A valine on one of the target's helices is the landmark of this site: the binder, a nanobody, starts out meeting both its side chain and its backbone. The target is a DUF5655 domain-containing protein from unclassified Chloroflexota, possibly just one domain of it. All structures and binding effects here are computed predictions, not experimental findings.

Target: MEQLDPVILRITKSQIAFYHRRAFAWAWIPSRYLPRATAPLVLSLSLHRRDPSTRWKEIVEPAAGHFMHHLELFSVDQLDVQLLGWLQEAFILAG

Starting binder: DVQLQASGGGSVQAGGSLRLSCVASQNLADFALLGWYRQVPGSQRERVALILGDRALYAGSVEGRFTISRDNAKNSIYLQMNNLKPEDSAVYYCRALSTRDYWGQGTQVTVSS

Folding the sequences together gives this model.
């Protein structure tokens, strides 16, 4: 995220949306939507492919050719180079 | 323009506590990410604790010992550090991120065994 420029942020009480012409990633609070959720945050990002990594909690296709990838965040240690690579891919696809 | 002023560092024995403060020159609600980072000479700056929206995330090495918080009325971000260990010794930097990225000047924490 720190290396993605320009990115426009839209902030509410329950989520942060990341824009490059259109929204491409979200940070949101699962306990407000999923009563059994224990993760403090979920990072969601849109790719035009289903990524094979086992790190994803869930991958859904809300619109044809758009795959929403969900990653549960428990620790800042999870904000690594692999995740930055996925965010960069989503950023490029949004523009 | 945003300015961040970090303070509260010092020397303490292992097992002790310190509270770091960071005062911003504008409203904290304007930022997507607020956080504390630390750096030991010769190493990369590492994430310690972040606030994203109204949720806090911590590095595994400080989970249960450190608490990040904010006070929007005082435009301040805090890091309560309990049960300090020698490996917590570092310069601690506060950060505020919106469309622009702002950092405090750093405050030294030294934990002796």
């Amino acid at each position: 995220m720190e290396q993605l420029d320009p990115v426009i942020l839209r902030i509410t009480k329950s989520q942060i949306a990341f824009y490059h012409r259109r929204a491409f990633a979200w940070a949101w609070i699962p306990s407000r939507y999923l009563p059994r959720a224990t993760a403090p945050l979920v990072l969601s990002l849109s790719l035009h492919r289903r990524d094979p990594s086992t790190r994803w909690k869930e991958i859904v296709e809300p619109a044809a050719g758009h795959f929403m990838h969900h990653l549960e965040l428990f620790s800042v240690d999870q904000l690594d180079v692999q995740l930055l690579g996925w965010l960069q891919e989503a950023f490029i696809l949004a523009g | 323009d945003v300015q961040l002023q970090a303070s509260g560092g010092g020397s303490v024995q292992a097992g002790g506590s310190l509270r770091l403060s960071c005062v911003a020159s504008q409203n904290l609600a304007d930022f997507a990410l607020l956080g504390w980072y630390r750096q030991v000479p010769g190493s990369q700056r590492e994430r310690v604790a972040l606030i994203l929206g109204d949720r806090a995330l911590y590095a595994g090495s400080v989970e249960g010992r450190f608490t990040i918080s904010r006070d929007n009325a005082k435009n301040s971000i805090y890091l309560q550090m309990n049960n300090l260990k020698p490996e917590d010794s570092a310069v601690y930097y506060c950060r505020a991120l919106s469309t622009r990225d702002y950092w405090g000047q750093g405050t030294q924490v030294t934990v002796s065994s």

Residues are numbered sequentially along each chain, not by an antibody scheme. Each step is compared with the reference, the best design so far, which at first is the starting binder.

## Step 1: Aromatics across the CDRs

Does A32W/L50F/A59W/T99Y leave the binder's affinity intact? No, predicted affinity drops, and the reference stays. Binder A32 in CDR1 nestles against target L9, I11 and I16, and L50 in CDR2 rests on target V76, while A59 and T99 only graze the surface. The variant has no reliable pose. Bulky rings may crowd the interface, but no single substitution can be blamed.

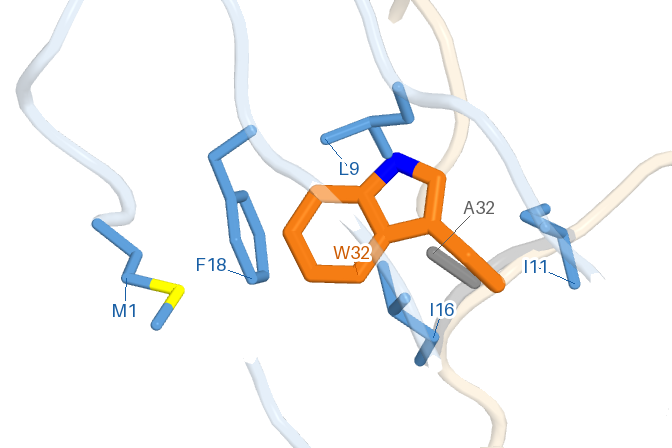
A32W, laid onto the earlier pose near target L9, I11 and I16, with the old side chain gray, the new one orange and target residues blue. Throughout, dashed lines are the polar contacts of just the one model drawn; the text follows the consensus of the predictions, so the two can differ.

## Step 2: Position 55

How does R55M rate as a modification? Harmful to predicted binding, so it is dropped. Binder R55 in CDR2 lies against target I29 and L41 and hydrogen-bonds to S31, though it sits near the like charge of target R32. With methionine, the binder cannot be placed with confidence. Removing the repulsion is apparently not enough, perhaps because methionine stays long while giving up the hydrogen bond.

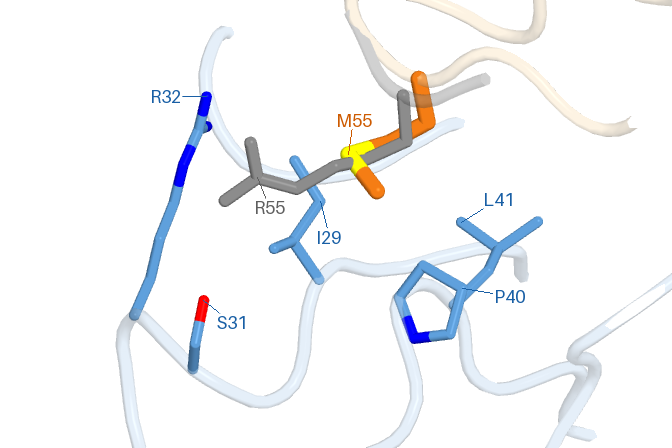
R55M beside target I29, S31, R32 and L41.

## Step 3: Position 30

What does D30E do to binding? It enhances predicted binding and is carried into the new reference. Either acid at this CDR1 position only brushes target I11. Elsewhere, binder R55 gains contact with target P40, and binder L97 with target L9. Any benefit seems indirect, since the local contacts do not explain it.

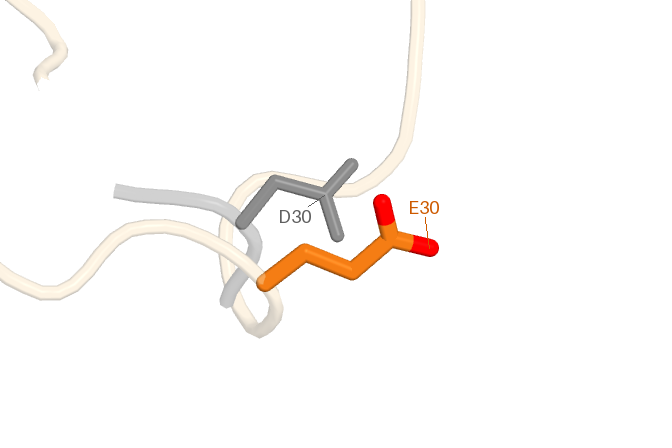
D30E, with no target residue close enough to be drawn.

## Step 4: Position 99

Does T99N disrupt association with the target? No, predicted association is about the same, and the reference stands. Binder T99 in CDR3 leans on target I8, whereas the asparagine amide hydrogen-bonds to the backbone of target L9. A nonpolar contact seems to be traded for a polar one of similar worth.

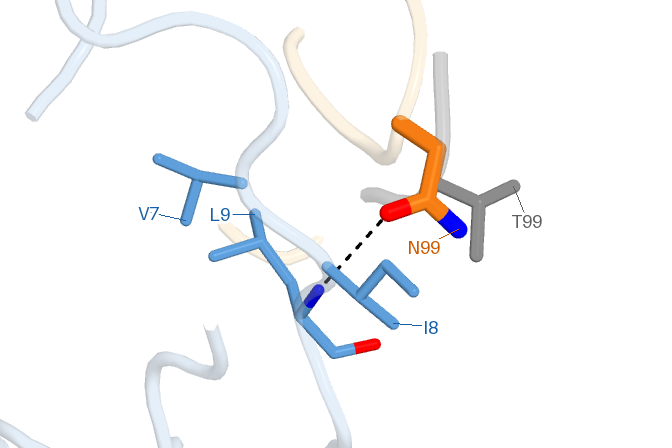
T99N beside target V7, I8 and L9.

## Step 5: Position 101

Should I prioritize D101N when choosing binders to make? There is no particular reason to: predicted binding hardly changes, so it is left out. Neither the aspartate nor its neutral counterpart keeps a steady contact with the target, which suggests that this CDR3 charge matters little.

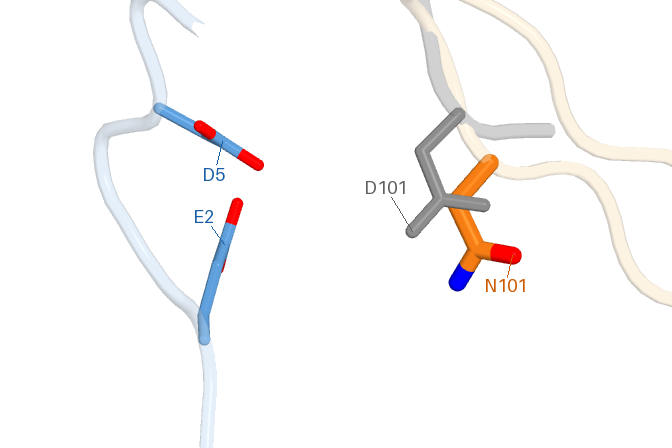
D101N near target E2 and D5.

## Step 6: Position 57

Is affinity intact after L57M? No, predicted affinity falls sharply, and leucine stays. Binder L57 in CDR2 fits among target P40, L41, L73 and F74, a hydrophobic cluster. The methionine variant finds no dependable pose. Both side chains are nonpolar, so the cluster probably prefers leucine's branched shape to a flexible, linear chain.

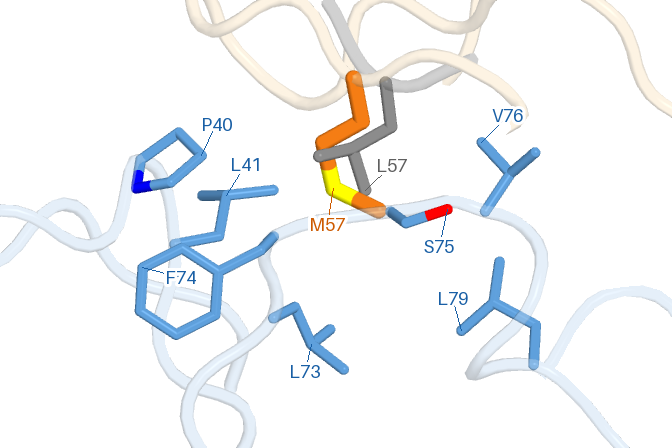
L57M among target P40, L41, L73 and F74.

## Step 7: Position 58

How would you rate Y58W? Very harmful to predicted binding, and it is discarded. Binder Y58 in CDR2 uses its backbone to hydrogen-bond with target S75 and with the backbone of V76. With tryptophan, no convincing pose emerges. The larger ring may disturb how this stretch of backbone sits, though the contacts alone do not explain the loss.

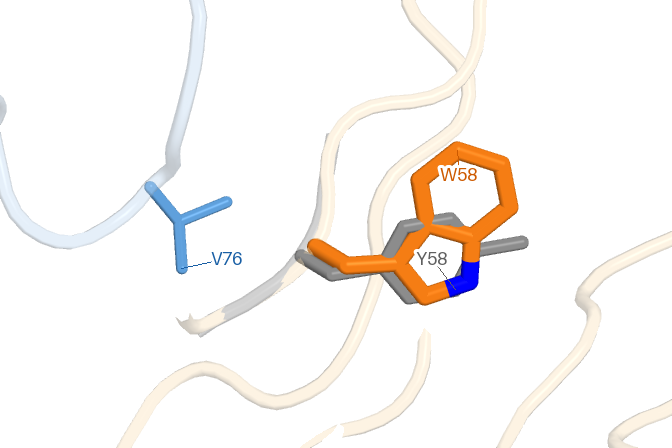
Y58W beside target V76.

## Step 8: CDR1 and CDR2 together

What effect does L33R/L50G/L52F/Y58W have on binding? It greatly impairs predicted binding, and the reference holds. Binder L33 skims target L9, L50 covers V76, L52 meets L41, and Y58 bonds to S75 and V76. The variant's placement is uncertain. Y58W alone already brings a large loss, so little can be learned about the other substitutions.

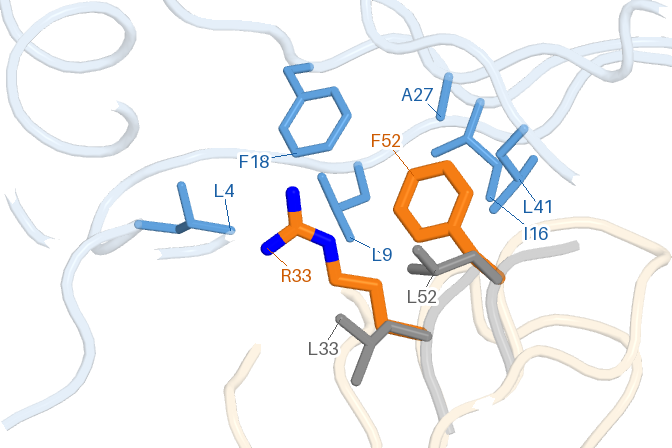
L52F and L33R, laid onto the earlier pose near target L9, I16, F18 and L41.

## Step 9: Position 53

Does G53L disrupt the binder's association with the target? No, predicted association is strongly promoted, and this becomes the reference. Binder G53 in CDR2 has no side chain and scarcely reaches target I16. Leucine settles against target S14, Q15, I16, W28, I29 and L41.

There are costs: binder A32 and L97 lose contact with target L9, and binder D54 loses its salt bridge to target R32. Burying a nonpolar side chain on a largely hydrophobic patch that glycine left uncovered probably outweighs them.

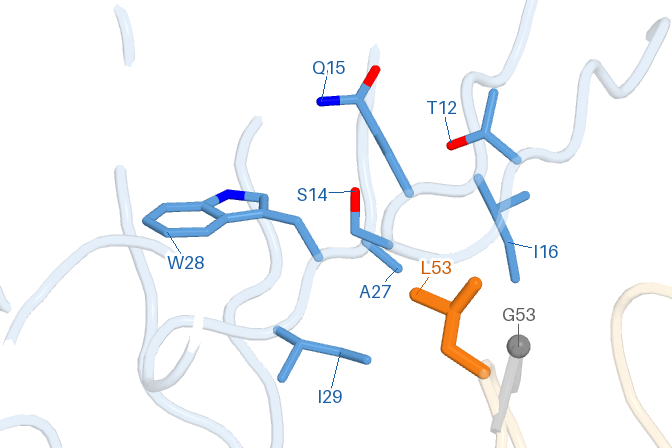
G53L among target S14, Q15, I16, W28 and I29.

## Step 10: Position 54

Is D54T worth prioritizing? Not on its own: predicted binding falls steeply, so aspartate remains. Binder D54 in CDR2 now has no steady target contact, yet the threonine variant lacks a trustworthy pose. The contacts do not account for this. One possibility is that the acid offsets the neighboring positive charges of binder R55 and target R32.

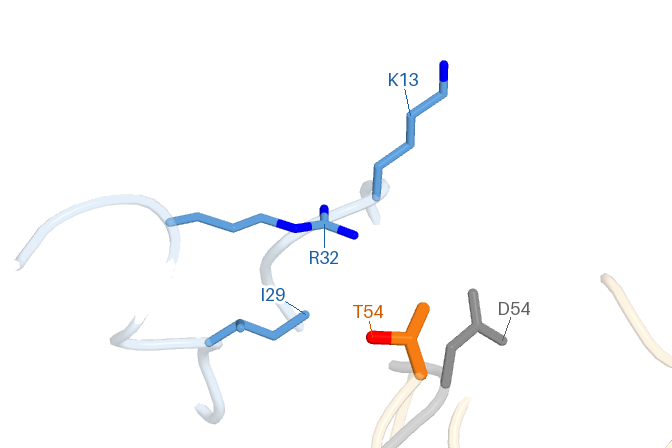
D54T, laid onto the earlier pose near target K13, I29 and R32.

## Step 11: Position 98

Does S98I preserve affinity? No, predicted affinity declines, and serine is kept. Both residues at this CDR3 position make only glancing contact with target L9. The added hydrophobic bulk finds no new partner, but the contacts leave the decline itself unexplained.

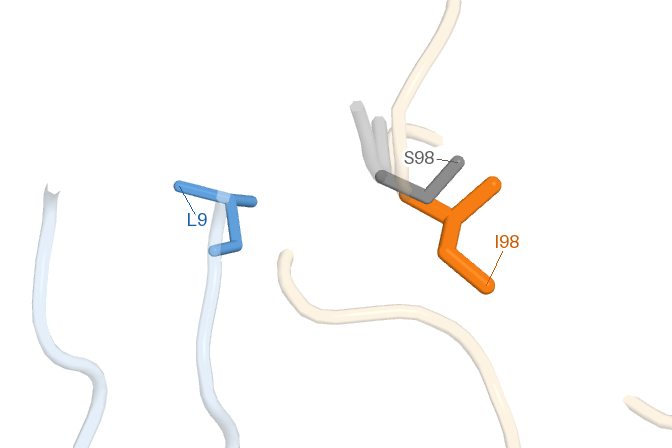
S98I beside target L9.

## Step 12: Another residue at 58

How does Y58P rate? Harmful to predicted binding, so tyrosine stays. The backbone hydrogen bonds to target S75 and V76 survive, but binder R47, in the framework, loses its side-chain packing against target L79, and binder L52 loses target L41. As with tryptophan, replacing tyrosine may alter how the surrounding segment is seated.

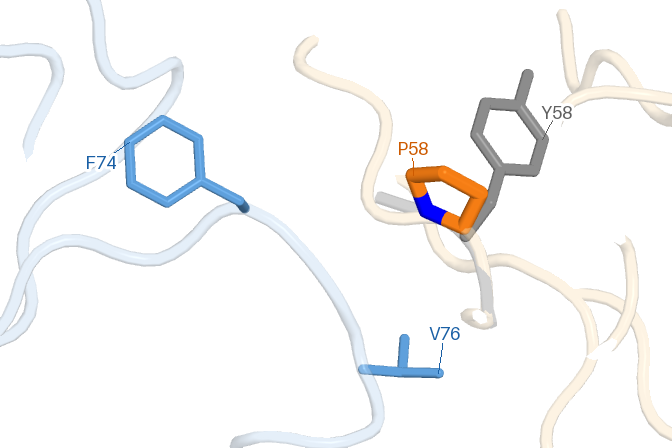
Y58P beside target F74 and V76.

## Step 13: Positions 30, 50, 58 and 101

What does E30N/L50G/Y58I/D101S do to binding? It weakens predicted binding and is set aside. Binder positions 30 and 101 remain marginal contacts. G50 gives up most of leucine's contact with target V76, and I58 keeps the bond to S75 but loses the one to V76.

Binder L53 gains target A27 and L57 gains V76, while A32 loses I11. A looser hold on V76 from positions 50 and 58 is a plausible cause, though no substitution is isolated.

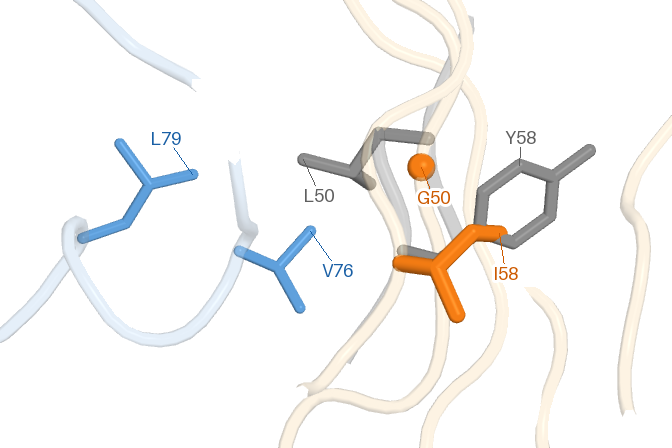
Y58I and L50G near target V76 and L79.

## Step 14: Positions 54, 55, 99 and 101

Does D54T/R55A/T99N/D101S disrupt association? No, predicted association improves, and all four substitutions enter the reference. Binder A55 keeps contact with target P40 and L41, giving up I29 but removing the like charge near R32. T54 lightly touches target I29, N99 hydrogen-bonds to the backbone of L9, and S101 has no steady contact. Binder L97 regains target L9, while L53 loses S14 and L41, and L57 also loses L41.

D54T alone is strongly unfavorable in step 10, so context matters. The acid may become dispensable once R55 is gone, but credit belongs to the set.

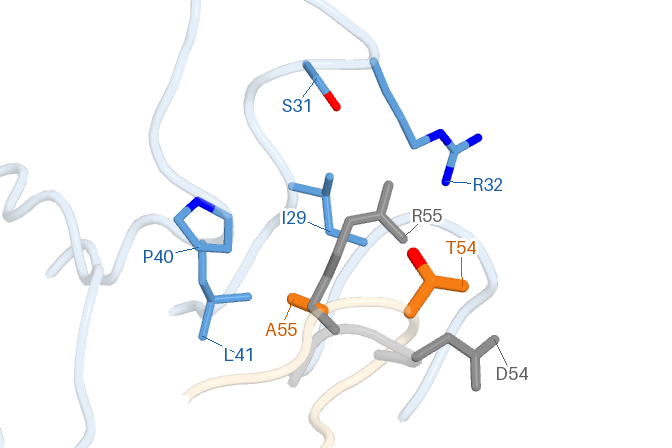
R55A and D54T near target I29, R32, P40 and L41.

## Step 15: Another residue at 99

Should I put N99M high on my list? No, predicted binding falls, and asparagine is retained. Methionine lies against target I8 but cannot replace the amide's hydrogen bond to the L9 backbone. Threonine also contacts I8 in step 4 and matches asparagine there, so the lost bond may be only part of the reason; a short polar side chain seems to suit this spot.

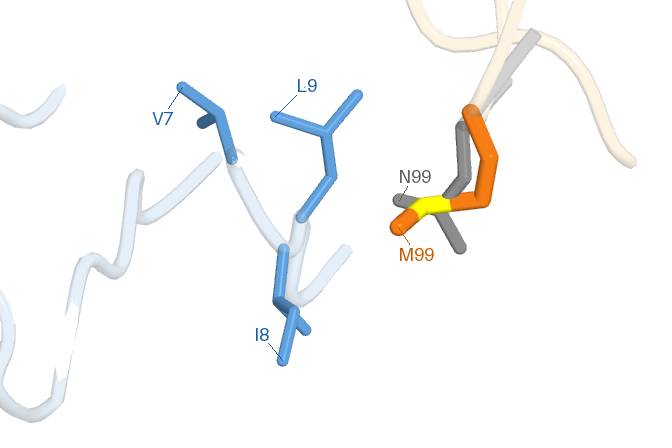
N99M beside target V7, I8 and L9.

## Step 16: Position 30 again

Does E30D leave affinity intact? Yes, predicted affinity is about the same, and the reference keeps glutamate. Either binder residue just grazes target I11. The advantage seen in step 3 evidently does not hold in every background.

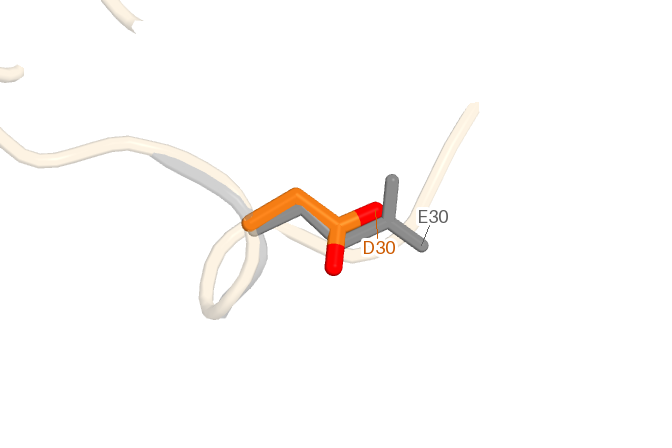
E30D, with no target residue near enough to be shown.

## Step 17: Position 59

How does A59R rate as a change? Most likely neutral for predicted binding, so alanine stays. Both residues at this CDR2 position only skim target S75, V76 and D77. Although D77 offers an opposite charge, arginine forms no salt bridge in the model.

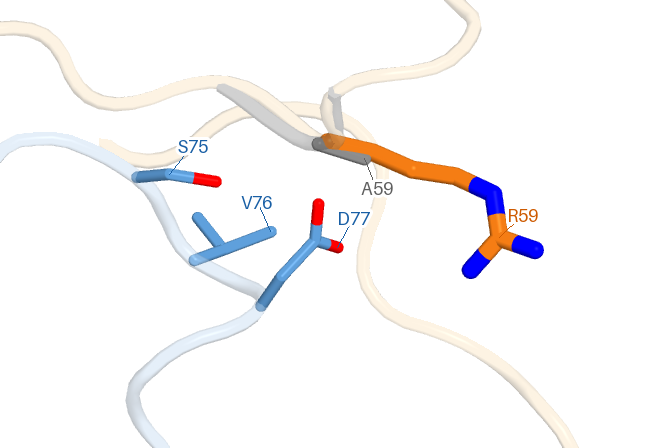
A59R beside target S75, V76 and D77.

## Step 18: CDR2 and CDR3 together

How does A55L/A59D/L97Q/S98P affect binding? It severely impairs predicted binding, and the reference is unchanged. Binder A55 sits against target P40 and L41 and L97 against L9, while A59 and S98 are peripheral. The variant cannot be positioned reliably. Crowding at 55, an acid near target D77, a polar residue against L9 or a proline-stiffened CDR3 could each contribute.

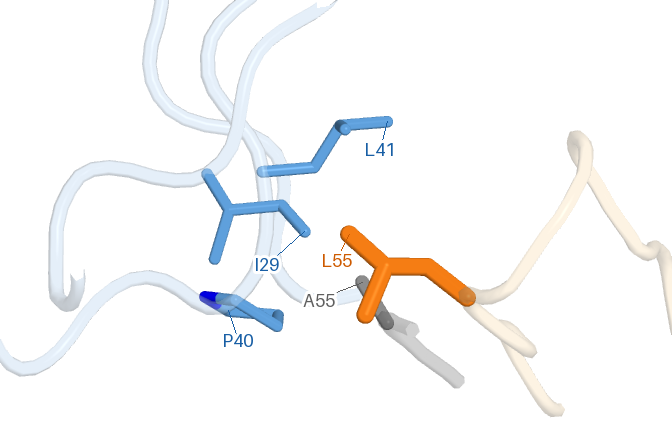
A55L near target I29, P40 and L41.

## What the target wants

The best design comes from step 14 and carries D30E/G53L/D54T/R55A/T99N/D101S. Its predicted binding is far better than the starting binder's, with moderate confidence in the modelled interface.

Final binder: DVQLQASGGGSVQAGGSLRLSCVASQNLAEFALLGWYRQVPGSQRERVALILLTAALYAGSVEGRFTISRDNAKNSIYLQMNNLKPEDSAVYYCRALSNRSYWGQGTQVTVSS

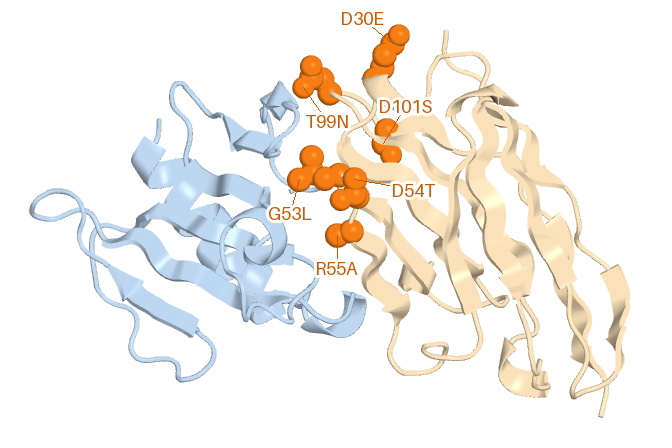
The final complex, with the target pale blue, the binder pale orange and side chains that differ from the start as orange spheres.

The predictions favor a hydrophobic CDR2 with well-fitted side chains. Leucine at binder position 53, against target Q15, I16 and I29, gives the largest gain from a single substitution, and leucine at 57 suits target P40, L73 and F74. Binder L50, L52, A32 and L97 extend the nonpolar surface to target V76, L41, I11 and L9, though none is varied alone.

Polar contacts frame that surface. Tyrosine is preferred at binder position 58, whose backbone bonds to target S75 and V76, and a short polar residue at 99, beside target L9. Binder G60 bonds to target D77, and R47 and R95 form salt bridges with target E2, but these are untested. Neutral T54 and small A55 are favored as part of a set, while 30, 59 and 101 show some tolerance.

The predictions argue against methionine at 55, 57 or 99, tryptophan or proline at 58, isoleucine at 98, D54T while R55 remains, and adding several bulky aromatics at once.